# Nanobody variants against a bacterial ChrR cupin-like domain protein

Target, the ChrR cupin-like domain protein: MTSQKEHKEFHSVDMDDEGWHSPPGYPLEIEQKILAGSLDENHMTGNRTRLLRFKPGAYTTMPFVHDYWEEVYLISGDLVVGGADDAQRASSFSSNTYACRPPGVYHGPFRSETGCLLLEFHYYSGPPAL

Starting nanobody (VHH): QVQLVESGGGVVQPGRSLRLSCAASGFTASIASMGWYRQAPGKQRELVARIWILESRTNYADSVKGRFTISRDNSKNTMYLQMNSLKPEDTAVYYCAALVMPSPDTAEYHWGQGTQVTVSS

The site consists almost entirely of target loops: Asn42 to Met44, Met62 to Asp67, Pro102 to Tyr106, and the nearby Ala129 and Leu130. Trp69 sits on a strand. The nanobody starts with its framework against the Met44 loop, while CDR2 and CDR3 share the Asp67 and Pro103 loops.

Every structure and binding outcome here is a prediction, with no affinity measurement behind it. Each design is compared with the parent, meaning the best design so far. Numbering is sequential along each chain and follows no antibody scheme.

## The Asp67 loop and the neighboring prolines

Arg50Leu, in CDR2, is predicted to be very harmful. The parent's Arg50 forms a salt bridge with target Asp67, and with leucine there the nanobody cannot be placed reliably on the target. The likely reason is that a short hydrocarbon side chain leaves the carboxylate without a charged partner.

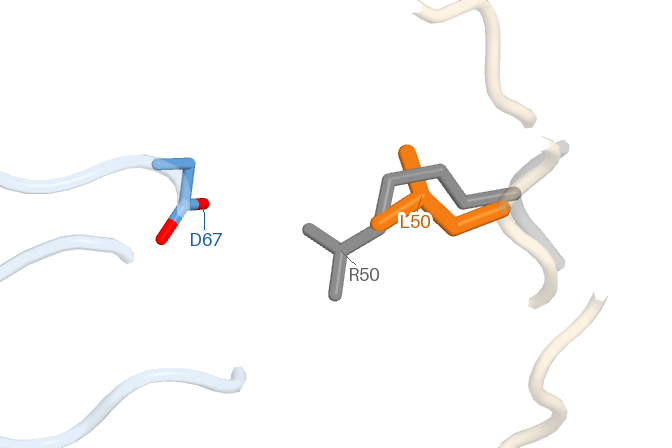
Arg50Leu beside target Asp67, with the variant laid onto the parent's pose, the old side chain in gray, the new one in orange and the target in blue. The close-ups each come from a single predicted structure, whose polar contacts are dashed; only those that persist from model to model count as bonds in the text.

The CDR3 swap Ala107Pro is expected to help, and this design becomes the parent. Alanine touches target Pro103, whereas proline lies against both Pro102 and Pro103. Its ring offers more nonpolar surface and may also stiffen the loop. Elsewhere, binder Arg45 and Tyr95 pick up target Leu130, while binder Met101 loses target Val105.

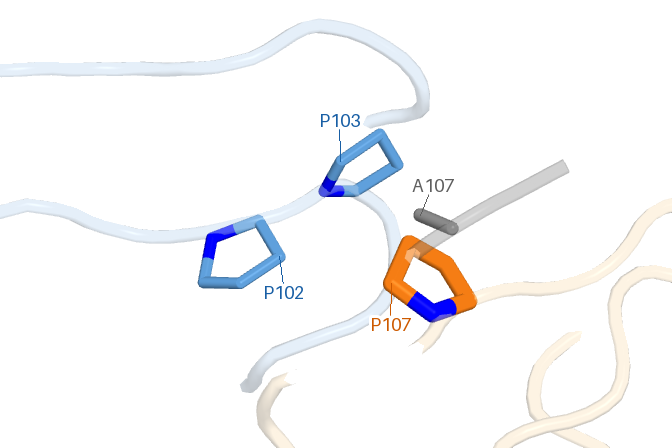
Ala107Pro with target Pro102 and Pro103.

## CDR2, from target Asp67 to Tyr106

With Trp52Phe, the nanobody is predicted to bind far more weakly. Trp52 lies across target Val65, His66 and Asp67, but the phenylalanine design has no dependable binding geometry. Being aromatic is apparently not enough, perhaps because the smaller ring cannot cover the same stretch of loop.

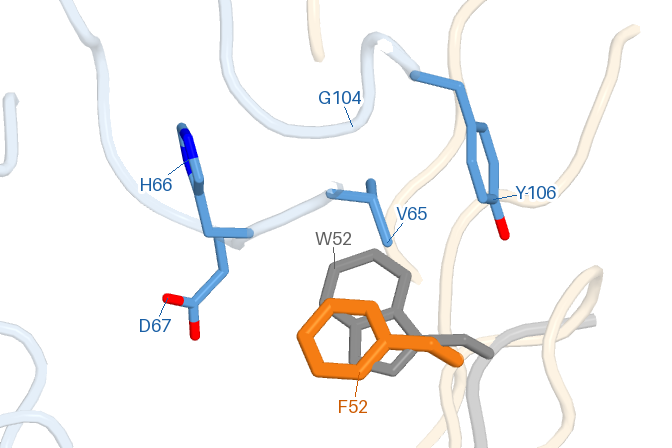
Trp52Phe among target Val65, His66, Asp67, Gly104 and Tyr106.

Trp52Arg is expected to hurt badly. In principle arginine could pair with target Asp67, yet no convincing complex emerges once the tryptophan's packing is gone. A flexible, charged chain seems a poor substitute for a broad, flat ring, and the parent keeps Trp52.

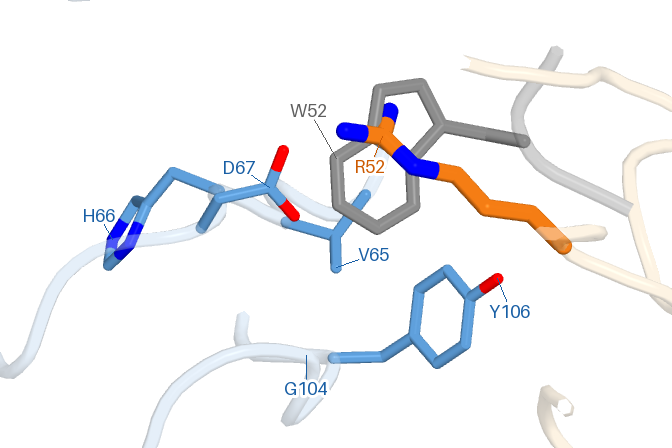
Trp52Arg with target Val65 to Asp67, Gly104 and Tyr106.

The Leu54Asp design is expected to be a weaker binder. Both side chains rest against target Tyr106, but a carboxylate is probably less comfortable on that ring than leucine is. It also puts a negative charge next to binder Glu55, which loses its hydrogen bond to Tyr106. New contacts from binder Trp52 to target Gly104 and from binder Arg57 to the backbone of target Pro63 do not appear to compensate.

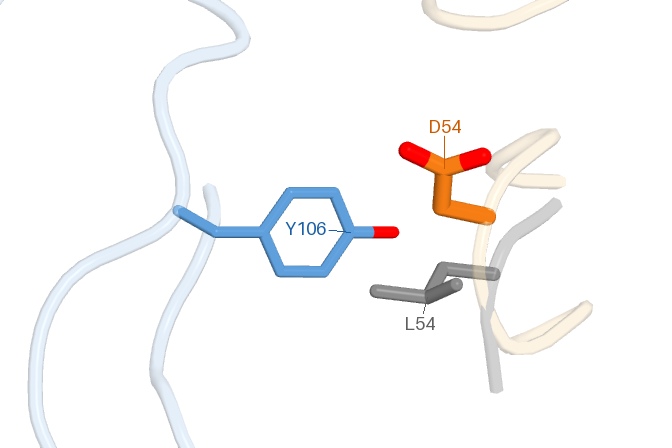
Leu54Asp next to target Tyr106.

Arg50Lys and Glu55Leu together give a design that is predicted to bind far more tightly, and both swaps carry forward. Lys50 keeps the salt bridge to target Asp67. Leu55 gives up glutamate's hydrogen bond to target Tyr106, but stays against the ring and also reaches target Pro63. Other contacts appear too: binder Glu46 meets target His43, Trp52 meets target Gly104, and Arg57 hydrogen-bonds to the Pro63 backbone.

Leucine plausibly suits a proline and tyrosine surface better than glutamate does. Since the swaps come together, though, neither can take the credit alone.

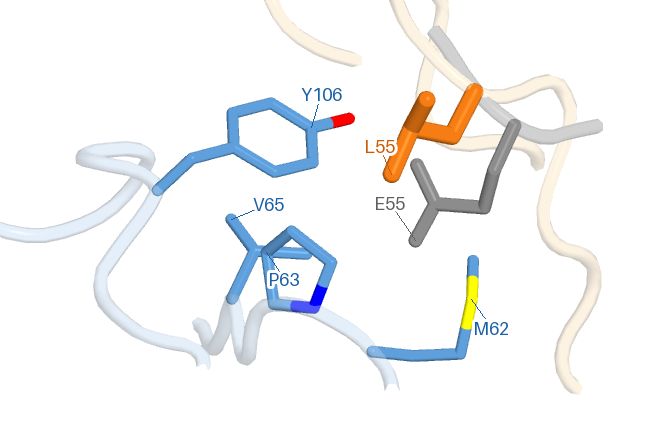
Glu55Leu with target Met62, Pro63, Val65 and Tyr106.

On this new parent, Trp52Val is predicted to be severely harmful. The tryptophan now spans target Val65, His66, Asp67 and Gly104, bridging two loops, and with valine the binding mode becomes uncertain. Taken with phenylalanine and arginine, this suggests that the site depends on the size and shape of the indole ring.

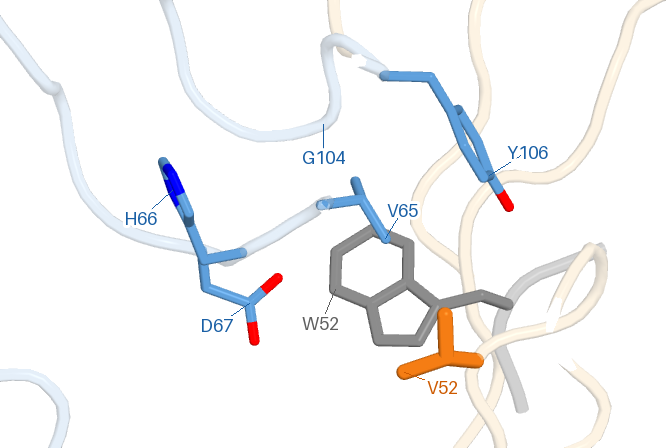
Trp52Val amid target Val65, His66, Asp67, Gly104 and Tyr106.

## CDR3 and CDR2 around the Asp67 and Pro103 loops

Combining Lys50Arg with the CDR3 swap Tyr109Ile is expected to hurt a great deal. Position 50 keeps its salt bridge to target Asp67. Ile109 still touches target Met44 but lacks the tyrosine's packing and hydrogen bonding with Asp67, and binder Trp111 loses target Leu130. Weaker support for Asp67 is a reasonable explanation, although the return to arginine may contribute as well.

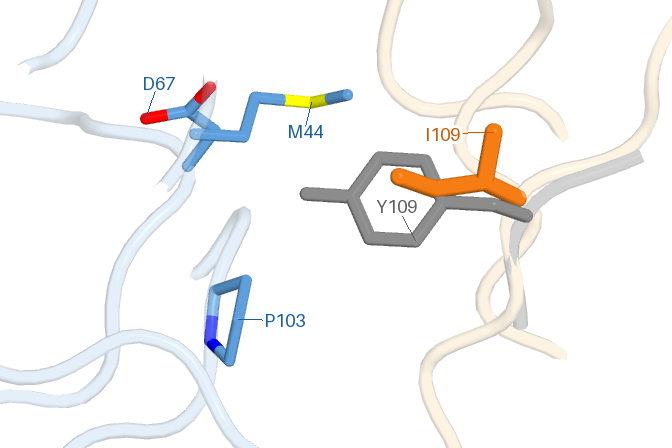
Tyr109Ile with target Met44, Asp67 and Pro103.

A design with Pro104Tyr in CDR3 is predicted to bind more weakly. The binder's proline only grazes target Pro102 and Val105, and tyrosine finds no consistent partner. Binder Thr106 gains target Trp69, but Met101 and Pro107 both come off target Pro103, and Glu46 loses target His43. The proline may matter mainly for holding CDR3 in a shape that lets its neighbors pack.

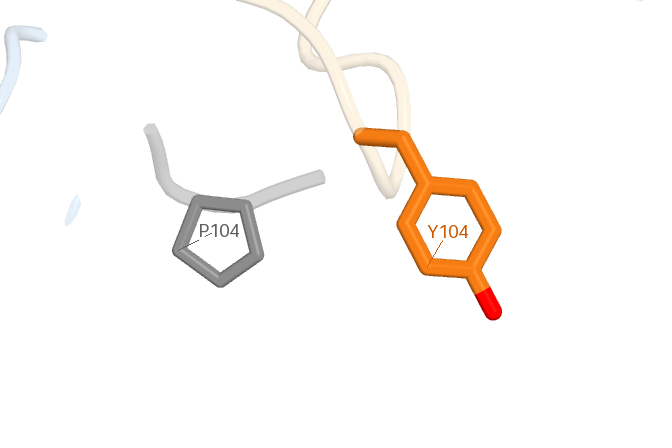
Pro104Tyr, with the parent laid onto the variant's pose and no target residue near enough to draw.

Back in CDR2, Leu55Phe is predicted to be harmless but no improvement, so leucine stays. Phenylalanine keeps target Pro63 and Tyr106 and adds Met62, while binder Trp111 loses a hydrogen bond to the backbone of target Ala129. This patch seems to accept either hydrophobic side chain without rewarding the extra bulk.

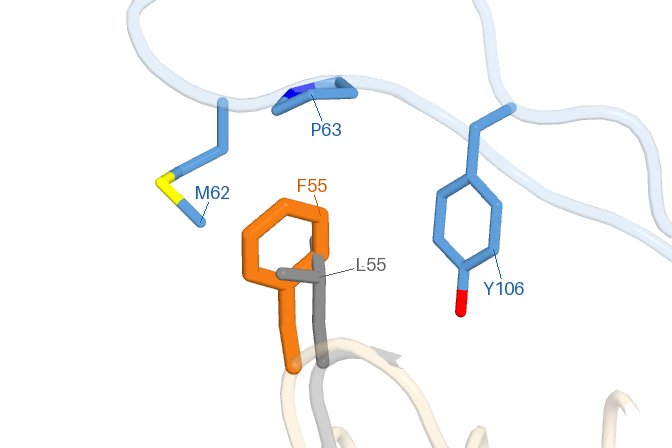
Leu55Phe beside target Met62, Pro63 and Tyr106.

Met101Tyr, in CDR3, is expected to make a weaker binder. Methionine lies along target Pro103 and Gly104, and tyrosine trades that packing for a hydrogen bond to the Pro103 backbone. Binder Trp111 also loses target Leu130. An aliphatic chain may simply settle against this turn more easily than a rigid phenol ring.

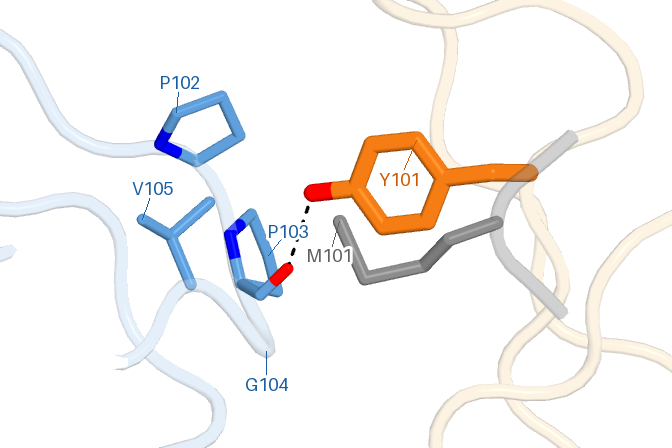
Met101Tyr with target Pro102, Pro103, Gly104 and Val105.

The CDR2 swap Arg57Ile is expected to make little difference, and the parent is unchanged. Arginine's hydrogen bond to the backbone of target Pro63 disappears, and isoleucine only brushes target Val65 and Tyr106. Neither that bond nor the positive charge appears to be worth much on its own.

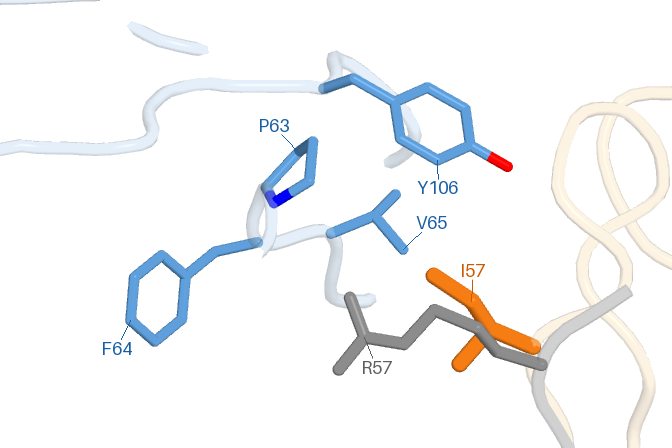
Arg57Ile near target Pro63, Phe64, Val65 and Tyr106.

With Met101Leu, the design is predicted to bind about as tightly as the parent, which keeps methionine. Leucine holds on to target Gly104 but not Pro103, and binder Trp111 loses its contacts with target Ala129 and Leu130. Because the Pro103 and Leu130 packing can go at no clear cost here, those losses alone do not explain the tyrosine result.

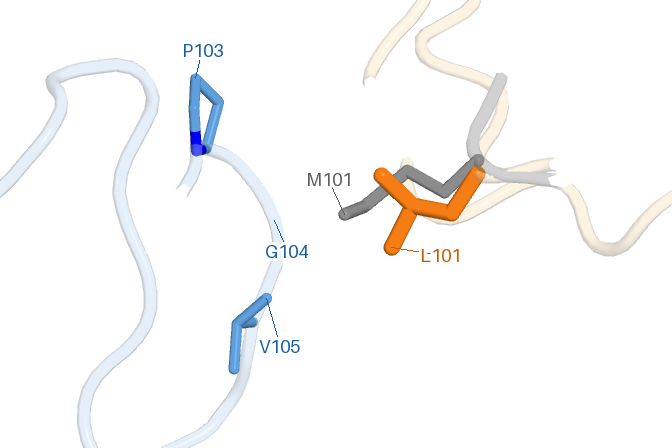
Met101Leu alongside target Pro103, Gly104 and Val105.

## CDR2 along target Met62 to Asp67 and Tyr106

Lys50Asn is expected to give a much weaker binder. Lysine pairs with target Asp67, while the shorter, neutral asparagine leaves the complex without a well-defined arrangement. Leucine fares similarly at this position, so the requirement looks like a positive charge on a long side chain, which polarity alone cannot replace.

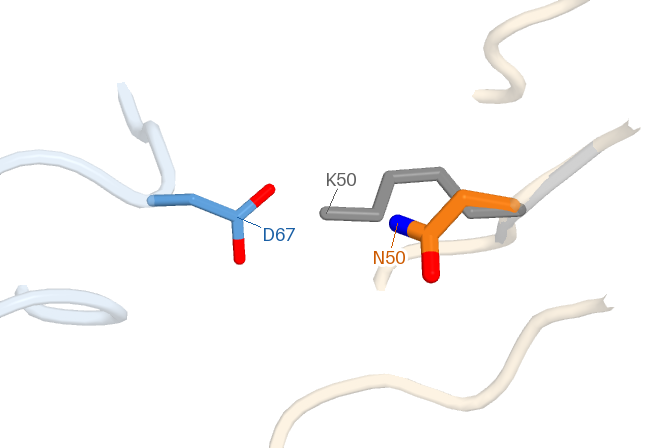
Lys50Asn and target Asp67, with the variant laid onto the parent's pose.

Arg57Tyr is predicted to be helpful and joins the parent. Like arginine, tyrosine hydrogen-bonds to the backbone of target Pro63, but it also nestles against target Met62, Pro63, Val65 and Tyr106. This added packing probably explains the gain, since isoleucine, though hydrophobic, hardly reaches that surface and brings no benefit.

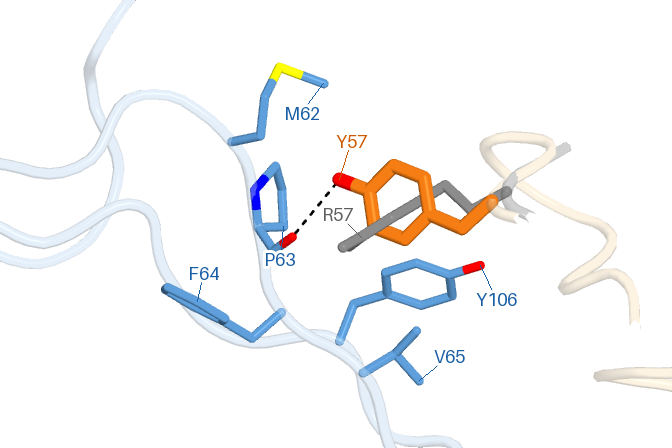
Arg57Tyr with target Met62, Pro63, Phe64, Val65 and Tyr106.

Leu54Met is expected neither to help nor to hurt, and is not carried forward. Methionine stays against target Tyr106 and adds a hydrogen bond to it through its own backbone, with no evident payoff. Set beside the aspartate design, this suggests that nonpolar character matters more here than exact shape.

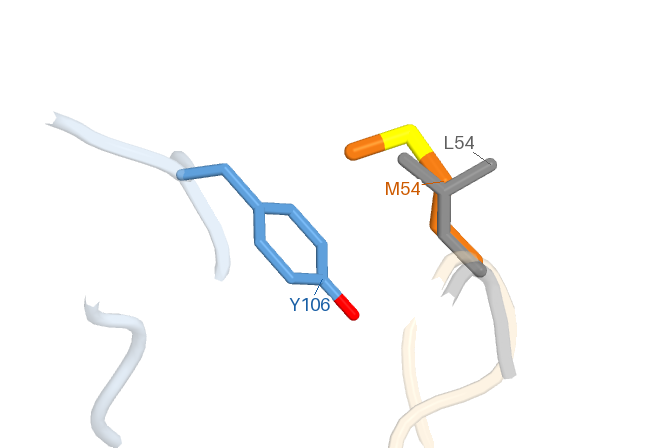
Leu54Met beside target Tyr106.

## The whole interface

The best design overall carries Arg50Lys, Glu55Leu, Arg57Tyr and Ala107Pro. Its modelled interface is well defined, and it is predicted to bind far more tightly than the starting nanobody.

Its sequence: QVQLVESGGGVVQPGRSLRLSCAASGFTASIASMGWYRQAPGKQRELVAKIWILLSYTNYADSVKGRFTISRDNSKNTMYLQMNSLKPEDTAVYYCAALVMPSPDTPEYHWGQGTQVTVSS

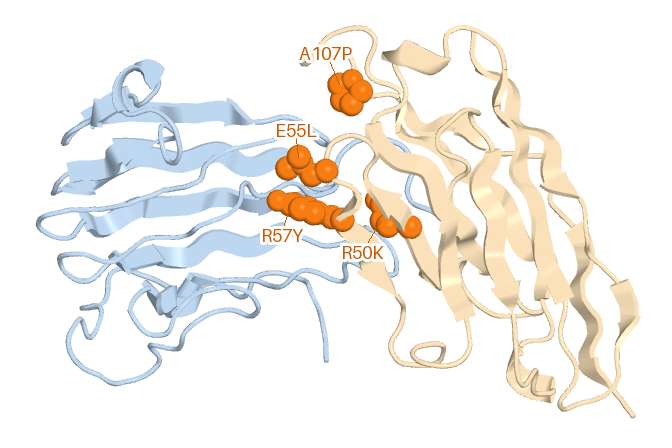
The whole final complex, with the target in pale blue, the binder in pale orange and the side chains that differ from the start as orange spheres.

The predictions favor a binder anchored on the target's Asp67 loop by a long, positive side chain at position 50 and a tryptophan at 52. Lysine and arginine both make the salt bridge, and the best design uses lysine. Binder Tyr109 also engages Asp67 and looks worth keeping, although it is never changed alone.

Around that anchor, they favor nonpolar cover for the patch formed by target Pro63 and Tyr106: leucine or methionine at binder position 54, leucine or phenylalanine at 55, and tyrosine at 57. Facing the target's Pro103 loop, CDR3 does best with prolines at 104 and 107 and methionine or leucine at 101. The framework's contacts with target Asn42 to Met44 persist, but no swap tests them directly.

The changes predicted to cost most are removing the charge at binder position 50, replacing Trp52, and pairing Lys50Arg with Tyr109Ile. The predictions also argue against aspartate at 54 and tyrosine at 101 or 104.